Engineer: This site on a Bacillaceae carbonic anhydrase poses two chemical problems: its strands offer backbone groups that need hydrogen-bond partners, and its nonpolar side chains lie among charged ones. We approach it with a 79-residue minibinder.

The target is: MKNLLFVHRNIANQVPTDDESFSASLFYALRHLNVNVIVFKGHTDCGGVKAAWSGNNEEELRGWIDKVRKNLPDHNLLKDVSMDELTRENVLSQVKQLQQHPIYKKYGQGVQMIGCLFHVESGELERVYPL

The starting binder is: MRYFLPSASARSPEDRETARRQVARFARESGVDDITPEQVAALAEELSEGNPEREILPPDGEDDSPVLAVSSVAFRRRR

The two are predicted to dock like this:
């Protein structure tokens, strides 16, 4: 049977321009699999977002957690923000980052992008992008 | 706008059909017009992952800790 989905997974669903694994996957999906829609999914209770917000800097995770933190709101400006809102912001940030990714800009013409957040506590999928 | 997706791990035929209808609605309301029924079914399976297994977690919990975030998903185009 045809492979109908191409899925790339990583901690906190990041789309970094400086990560060979993600960049190669994106290129392959766009150039060789001719994908027509990119669905960016996050979920509530995300361990990667929690680690980035709390400042977990274990050496083995530090480089990746720094990528996640860089895309979250400034900790000093949003002291009362909920984890659910942070995870929503992470999804939206990754959608915006993917829109500016050099490989997407070069090969992603006509490819639609959707961002969503799965609420694990209620089983509900929330559309985050487009509004 | 929110779309209820029954858990992938507790799938009855009715739950699968409900998830497919909700994902088709999600895609349509997001402006996607060229998605096939087979793509909808595949997406429904992917998007409903990670829900209520937490309510049926193994006794110790350490093996199924939800430490990984959900991935980005891309469709293959039909030609």
């Amino acid at each position: 049977m045809k492979n109908l989905l191409f899925v790339h997974r990583n901690i906190a669903n990041q789309v970094p321009t400086d990560d060979e694994s993600f960049s190669a996957s994106l290129f392959y999906a766009l150039r060789h699999l001719n994908v027509n829609v990119i669905v960016f999914k996050g979920h509530t209770d995300c361990g990667g977002v929690k680690a980035a917000w709390s400042g977990n800097n274990e050496e083995e995770l530090r480089g990746w957690i720094d990528k996640v933190r860089k895309n979250l709101p400034d900790h000093n400006l949003l002291k009362d923000v909920s984890m659910d809102e942070l995870t929503r912001e992470n999804v939206l940030s990754q959608v915006k980052q993917l829109q500016q990714h050099p490989i997407y800009k070069k090969y992603g013409q006509g490819v639609q992008m959707i961002g969503c957040l799965f609420h694990v506590e209620s089983g509900e999928l929330e559309r985050v992008y487009p509004l | 706008m929110r779309y209820f997706l029954p858990s992938a791990s507790a799938r009855s035929p009715e739950d699968r059909e409900t998830a497919r209808r909700q994902v088709a609605r999600f895609a349509r309301e997001s402006g996607v017009d060229d998605i096939t029924p087979e793509q909808v079914a595949a997406l429904a399976e992917e998007l409903s992952e990670g829900n209520p297994e937490r309510e049926i977690l193994p006794p110790d919990g350490e093996d199924d800790s939800p430490v990984l975030a959900v991935s980005s998903v891309a469709f293959r185009r039909r030609r």

Analyst: All structures here are computed, and each swap's effect is inferred from a model's assessment of the interface, not measured. Initially, the binder's first strand pairs with the target around Leu125, its second runs between target His8 and Val39, and two helices add side-chain contacts.

Engineer: What happens with F26I in the first helix and L47Y in the second?

Analyst: Predicted binding is reduced. Binder Phe26 originally rests on target Ile114, Cys116, Leu125 and Arg127, and binder Leu47 on target Lys41 and Leu125. The candidate has no reliable placement, so lost ring packing cannot be distinguished from crowding by tyrosine.

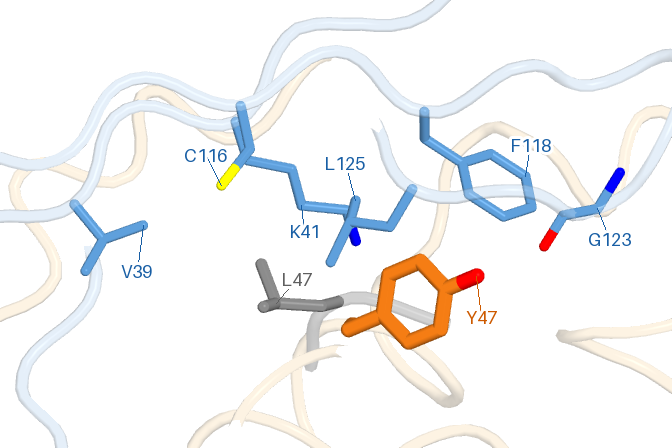
L47Y near target Lys41, Phe118 and Leu125, with the old side chain gray, the new one orange and target residues blue. Dashes in these pictures mark polar contacts in a single prediction; the text goes by what most predictions agree on, which may be fewer bonds.

Engineer: And L68R, in a loop, with V73I in the second strand?

Analyst: The modelled interface improves, making this the running best. Binder Arg68 trades leucine's hydrogen bond to target His43 for packing there and a backbone bond to target Gly47. The strand also slides: binder Val73 pairs with target Val39, whereas Ile73 pairs with target His8 and touches Asn13 and Phe40. The new alignment may fit better, but neither swap can be credited alone.

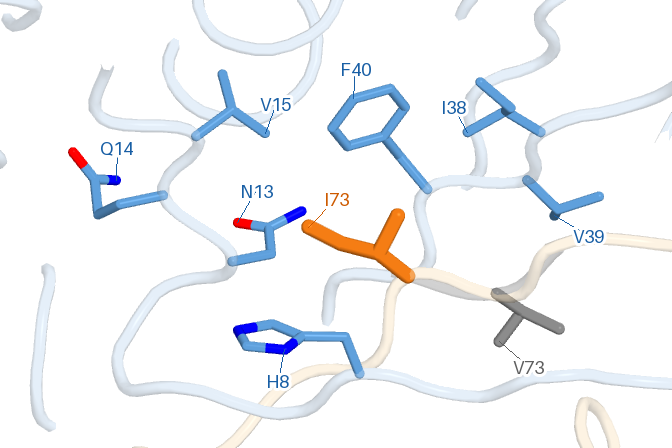
V73I beside target His8, Asn13, Val39 and Phe40.

Engineer: What does M1Q do at the N-terminus?

Analyst: Predicted binding is improved, and Gln1 is carried forward. Both residues make the same backbone bond to target Arg127, so the contacts leave the gain unexplained.

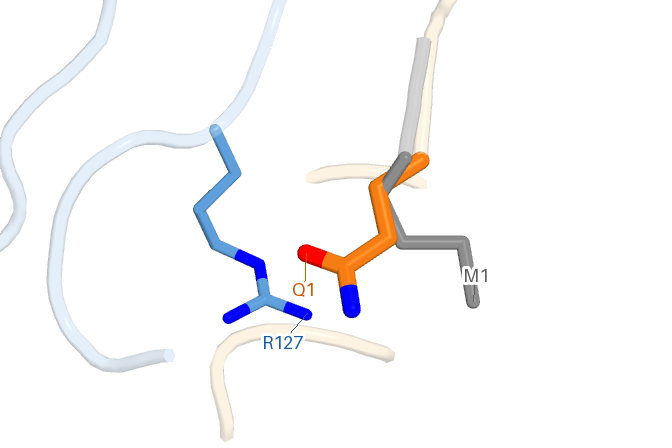
M1Q beside target Arg127.

Engineer: How about L5K, just after the first strand, with R79I at the C-terminus?

Analyst: The modelled interface deteriorates sharply. Binder Leu5 lies against target Phe118 and Leu125 and bonds to the Gly123 backbone, while Lys5 only grazes target Glu121. The binder shifts, losing contacts at its first two residues. Position 79 has no stable contact either way, so a charge on the nonpolar patch is the likelier cause, though it is not isolated.

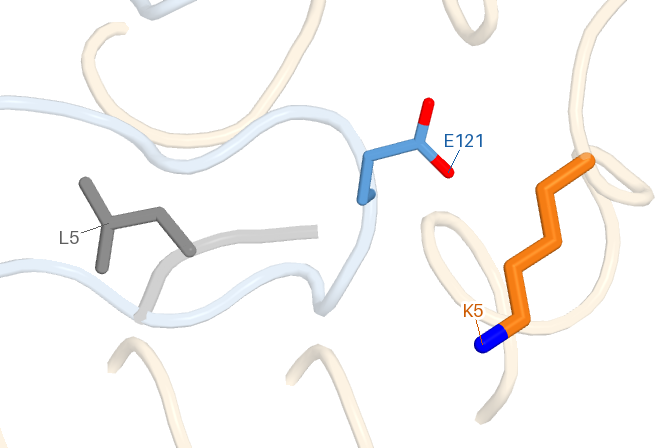
L5K near target Glu121, with the old binder overlaid on the new pose.

Engineer: What about E46D in the second helix?

Analyst: That reduces predicted binding. Binder Asp46 keeps the salt bridge to target Arg9, but touches target Leu5 instead of Val7 and loses the hydrogen bond to the Lys41 backbone. Glutamate's extra carbon probably lets it reach both polar partners.

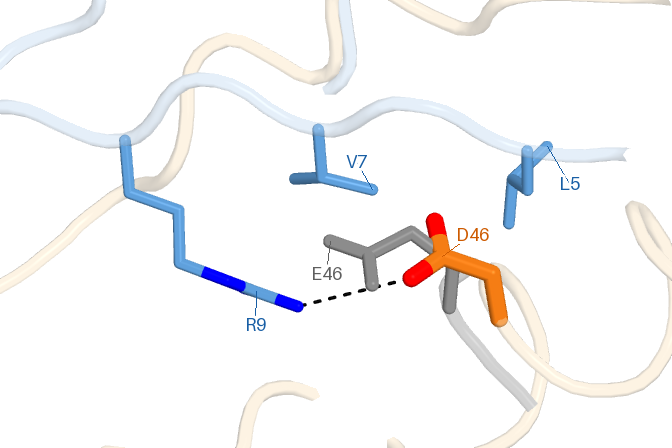
E46D with target Leu5, Val7 and Arg9.

Engineer: And F26S in the first helix?

Analyst: Predicted binding is greatly reduced, and the model finds no dependable arrangement. Small, polar serine presumably cannot replace the ring covering target Ile114, Cys116 and Leu125. The earlier isoleucine candidate fits that reading, although it carries another swap.

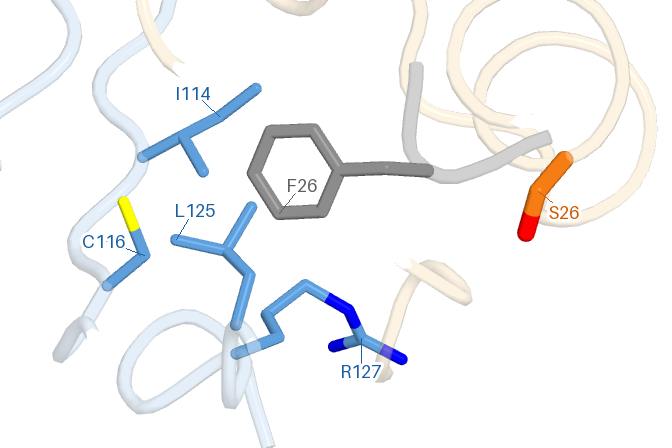
F26S overlaid on the earlier design's pose, with target Ile114, Cys116, Leu125 and Arg127.

Engineer: What follows from Q1M with R2E, at the start of the first strand?

Analyst: There is a large deterioration in the modelled interface. Binder Arg2 forms salt bridges with target Glu124 and Glu126 and leans on His119. Neither Glu2 nor Met1 holds a lasting contact. Repulsion between acids is plausible, but restoring methionine also undoes an earlier gain, so the two may share the cost.

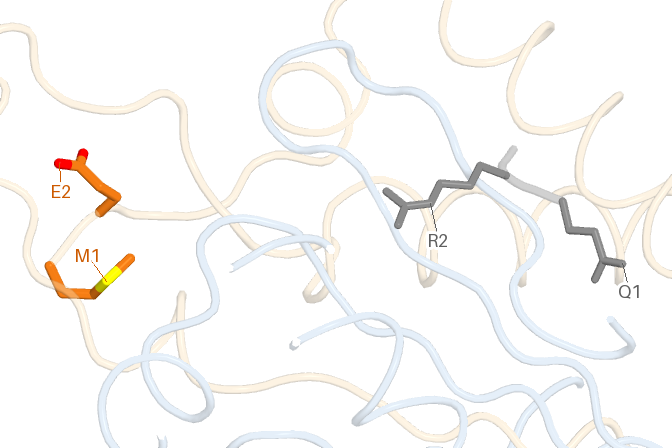
R2E and Q1M, with the old binder overlaid on the new pose and no target residue near enough to draw.

Engineer: How does Y3I fare in that strand?

Analyst: Predicted binding is much reduced. Like tyrosine, binder Ile3 pairs with and touches target Leu125, although binder Leu5 loses target Phe118. Those small changes hardly explain the drop. The ring may support the surrounding structure in a way isoleucine cannot.

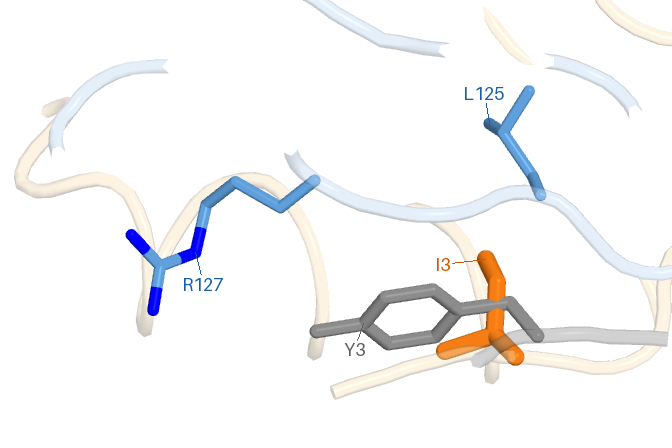
Y3I with target Leu125 and Arg127.

Engineer: Suppose we combine E46T with E49T, in the loop after the second helix?

Analyst: The modelled interface deteriorates. Binder Thr46 retains the hydrogen bond to target Lys41 but gives up the Arg9 salt bridge and Val7 contact. Binder Thr49 loses its own bond to Lys41. As with aspartate, short reach at 46 may matter, but these swaps are not separated.

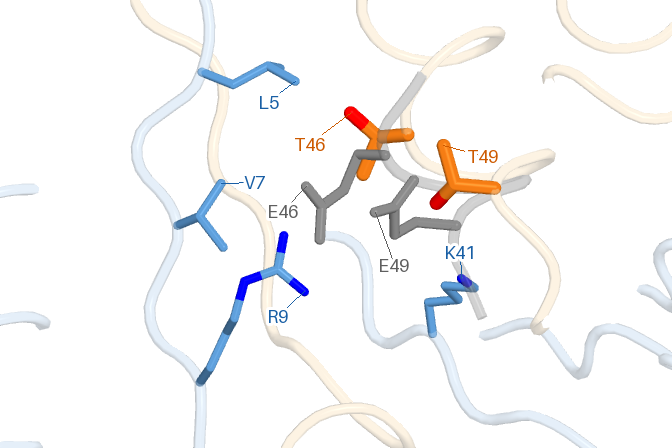
E46T and E49T with target Leu5, Val7, Arg9 and Lys41.

Engineer: What does I73Y do in the second strand?

Analyst: Predicted binding is reduced. Binder Ile73 makes only light contacts in this comparison, while Tyr73 lies against target Val7, Val39 and Lys41 and pairs with Val39. That resembles the starting alignment, so the ring may favor a less suitable strand position despite its closer packing.

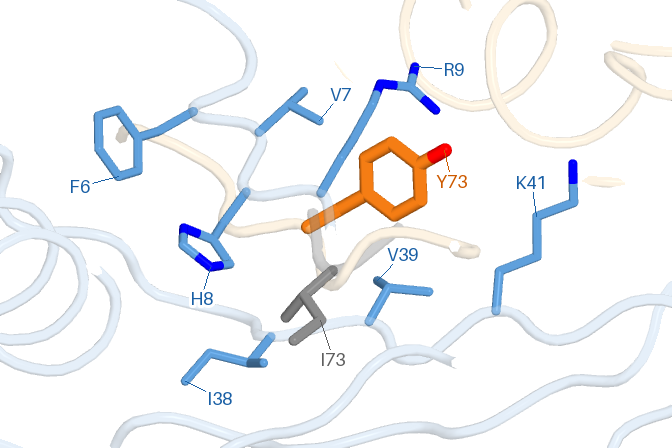
I73Y among target Val7, His8, Val39 and Lys41.

Engineer: And F75M, further along?

Analyst: Predicted binding is essentially unchanged, so Phe75 stays. Here it only brushes the target, whereas binder Met75 meets target Leu5 and Val37 and pairs with Asn36 and Val37. Binder Leu47 loses target Leu125, perhaps offsetting that gain.

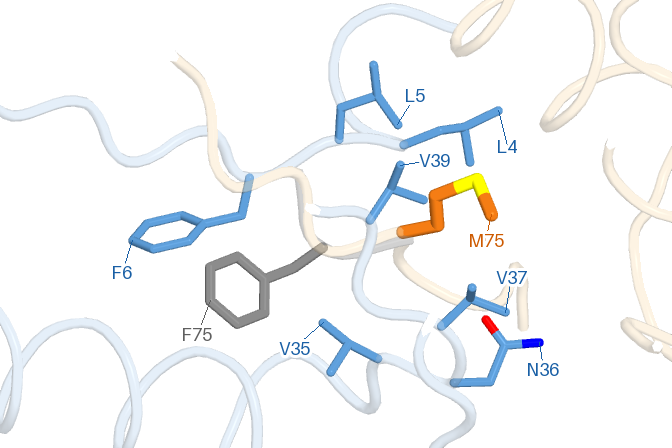
F75M near target Leu5, Asn36 and Val37.

Engineer: What about its neighbor, with R76L?

Analyst: The modelled interface improves, and this becomes the running best. Binder Arg76 makes only glancing contacts. Leu76 nestles against target Leu5 and Val37 and forms backbone bonds with Asn36 and Val37, while binder Asp34 and Gln39 gain bonds to target Asn36. Leucine probably suits this greasy surface better than a charged group, helping seat the strand.

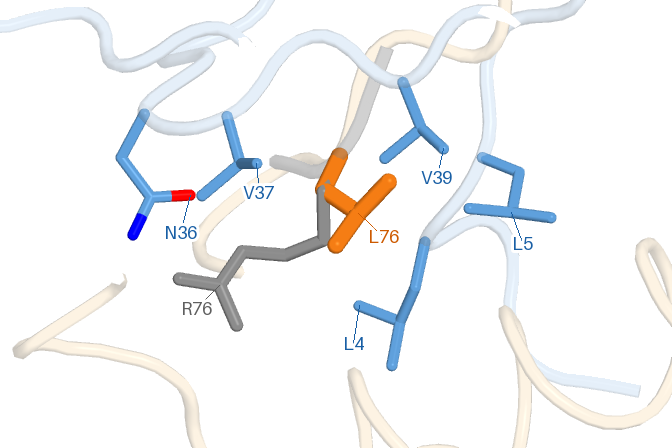
R76L with target Leu5, Asn36 and Val37.

Engineer: How does R79Q affect the tail?

Analyst: It leaves predicted binding about the same, and is not kept. Either binder residue merely skims target Leu4, so the charge appears to contribute little.

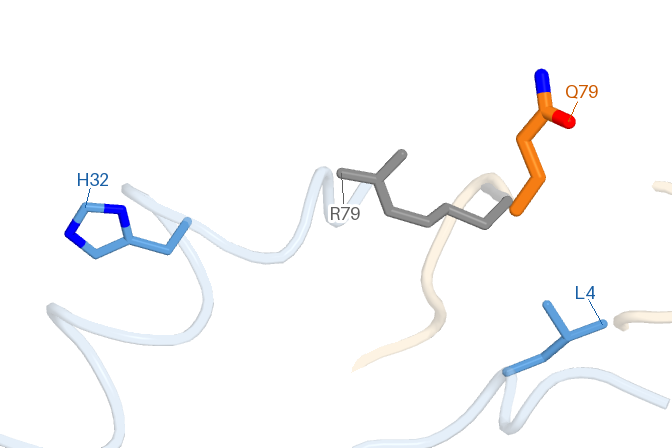
R79Q near target Leu4 and His32.

Engineer: What about A69F with V70L, in the loop before the second strand?

Analyst: The modelled interface is effectively unchanged. Binder position 69 exchanges its hydrogen bond and packing with target His43 for contact with Ile11. Position 70 moves from target Arg9 to His43. The loop seems to trade partners without net benefit.

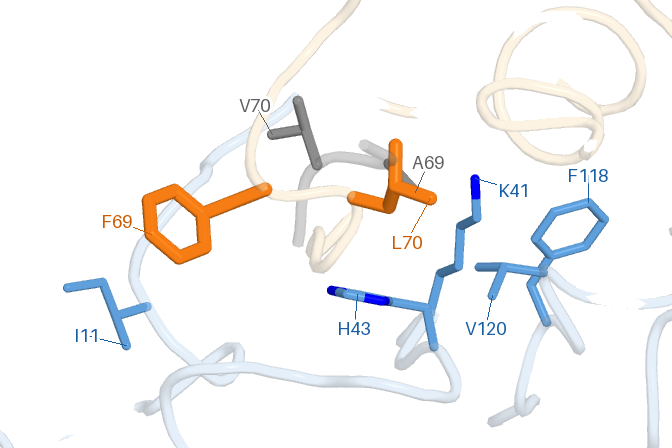
A69F and V70L near target Ile11, Lys41 and His43, with the old binder overlaid on the new pose.

Engineer: And A69F alone?

Analyst: Again, predicted binding is about unchanged. Binder Phe69 reaches target Ile11, and binder Val70 moves from target Arg9 to His43. That rearrangement therefore does not need leucine. Neither loop candidate is carried forward.

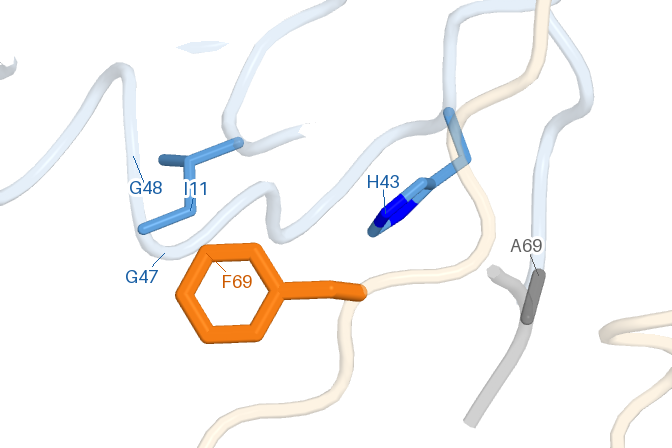
A69F near target Ile11 and His43, with the old binder overlaid on the new pose.

Engineer: What does F4Y do in the first strand?

Analyst: Predicted binding holds level, and Phe4 remains. Both rings rest on target Gly123, with tyrosine also touching Glu124. The added hydroxyl seems tolerated but gains no hydrogen bond to the target.

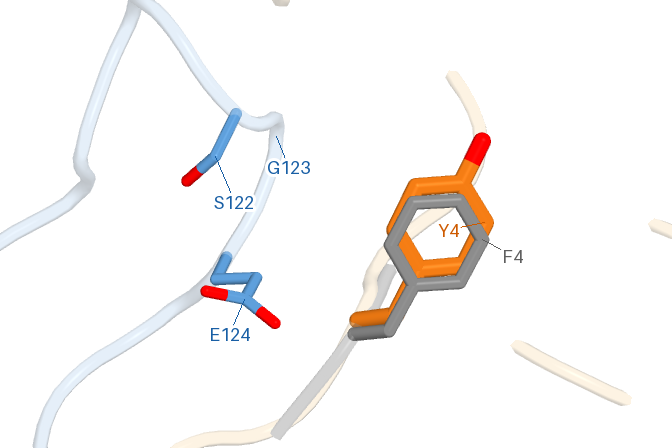
F4Y beside target Ser122, Gly123 and Glu124.

Engineer: And the loop swap E49D?

Analyst: There is no appreciable change in the modelled interface, so Glu49 stays. In this running best it only grazes target Lys41, and aspartate has no persistent partner. There is apparently little to lose.

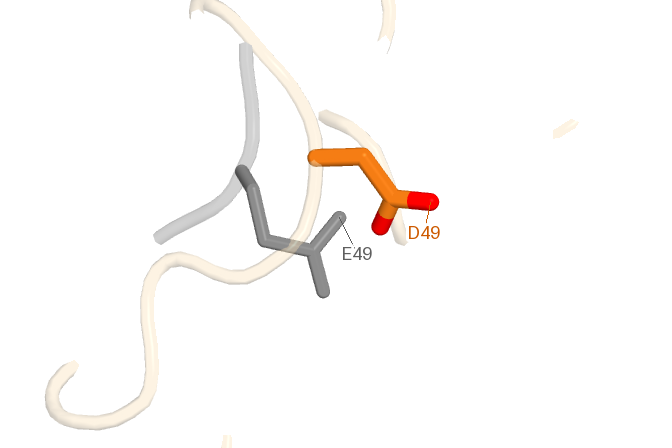
E49D, with no target residue near enough to draw.

Engineer: How does L5I fare with Q39Y in the second helix?

Analyst: Predicted binding is strongly reduced. Binder Ile5 keeps the backbone bond to target Gly123 but loses the packing on Leu125. Binder Tyr39 touches target Leu4 in place of glutamine's hydrogen bond to Asn36. Binder Asp34 also loses target Asn36, and binder Arg77 loses target Leu4. Isoleucine's different branching, tyrosine's bulk or both could be responsible.

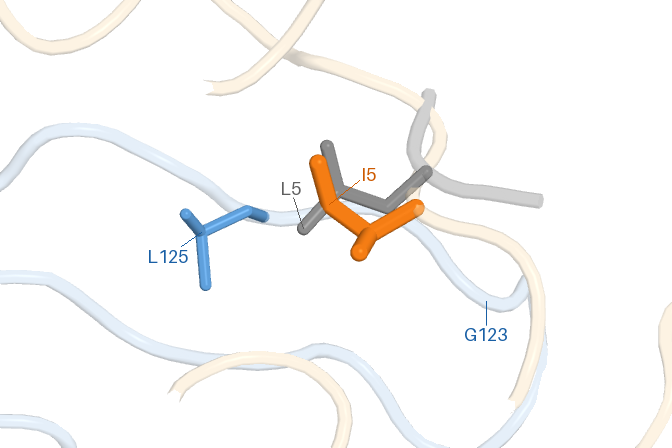
L5I with target Gly123 and Leu125.

Engineer: What about R11W, in the loop before the first helix?

Analyst: Predicted binding is practically unchanged, and the swap is not retained. Neither side chain engages the target consistently, so the large ring has no evident surface to cover.

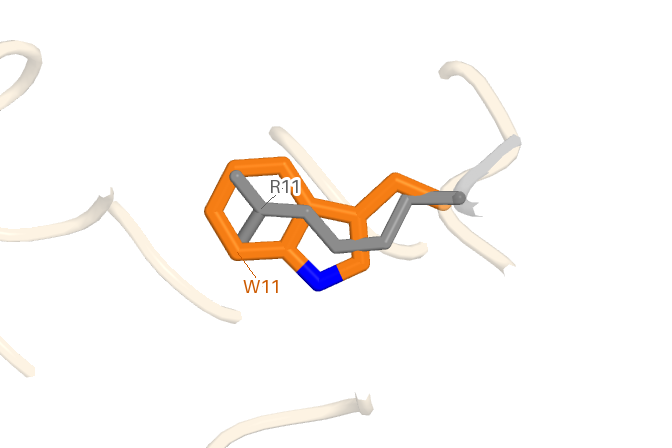
R11W, with no target residue near enough to draw.

Engineer: Which design comes out best overall?

Analyst: The one carrying M1Q, L68R, V73I and R76L. Its predicted binding is greatly improved over the start, and its interface is modelled with confidence.

Its sequence is: QRYFLPSASARSPEDRETARRQVARFARESGVDDITPEQVAALAEELSEGNPEREILPPDGEDDSPVRAVSSIAFLRRR

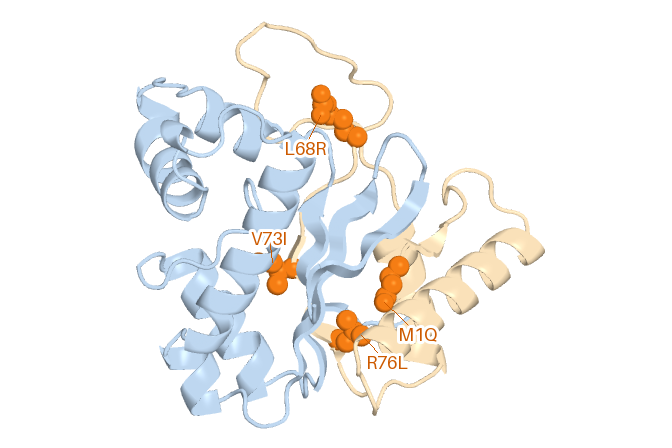
The whole final complex, with the target pale blue, the binder pale orange and side chains that differ from the start as orange spheres.

Engineer: So what does this target want from a binder?

Analyst: The predictions favor two paired strands supported by well-fitted side chains. Around the first strand, they favor binder Gln1, a positive Arg2 facing target Glu124 and Glu126, and Tyr3 and Leu5 against target Leu125. In the helices, they favor an aromatic Phe26 over target Ile114 and Cys116, and Glu46, long and acidic enough to engage both target Arg9 and Lys41.

On the second strand, they favor aliphatic Ile73 near target Phe40 and Leu76 on target Leu5 and Val37. Ile73 arrives together with Arg68, which has no steady contact in the final model. Binder positions 4, 11, 49, 69, 70, 75 and 79 tolerate the swaps tried in the candidates that come out level.

The predictions argue against replacing the rings at binder positions 3 and 26 with smaller side chains, shortening 46, or putting tyrosine at 73 or arginine at 76. Paired swaps also suggest, less firmly, avoiding an acid at 2 and keeping leucine at 5.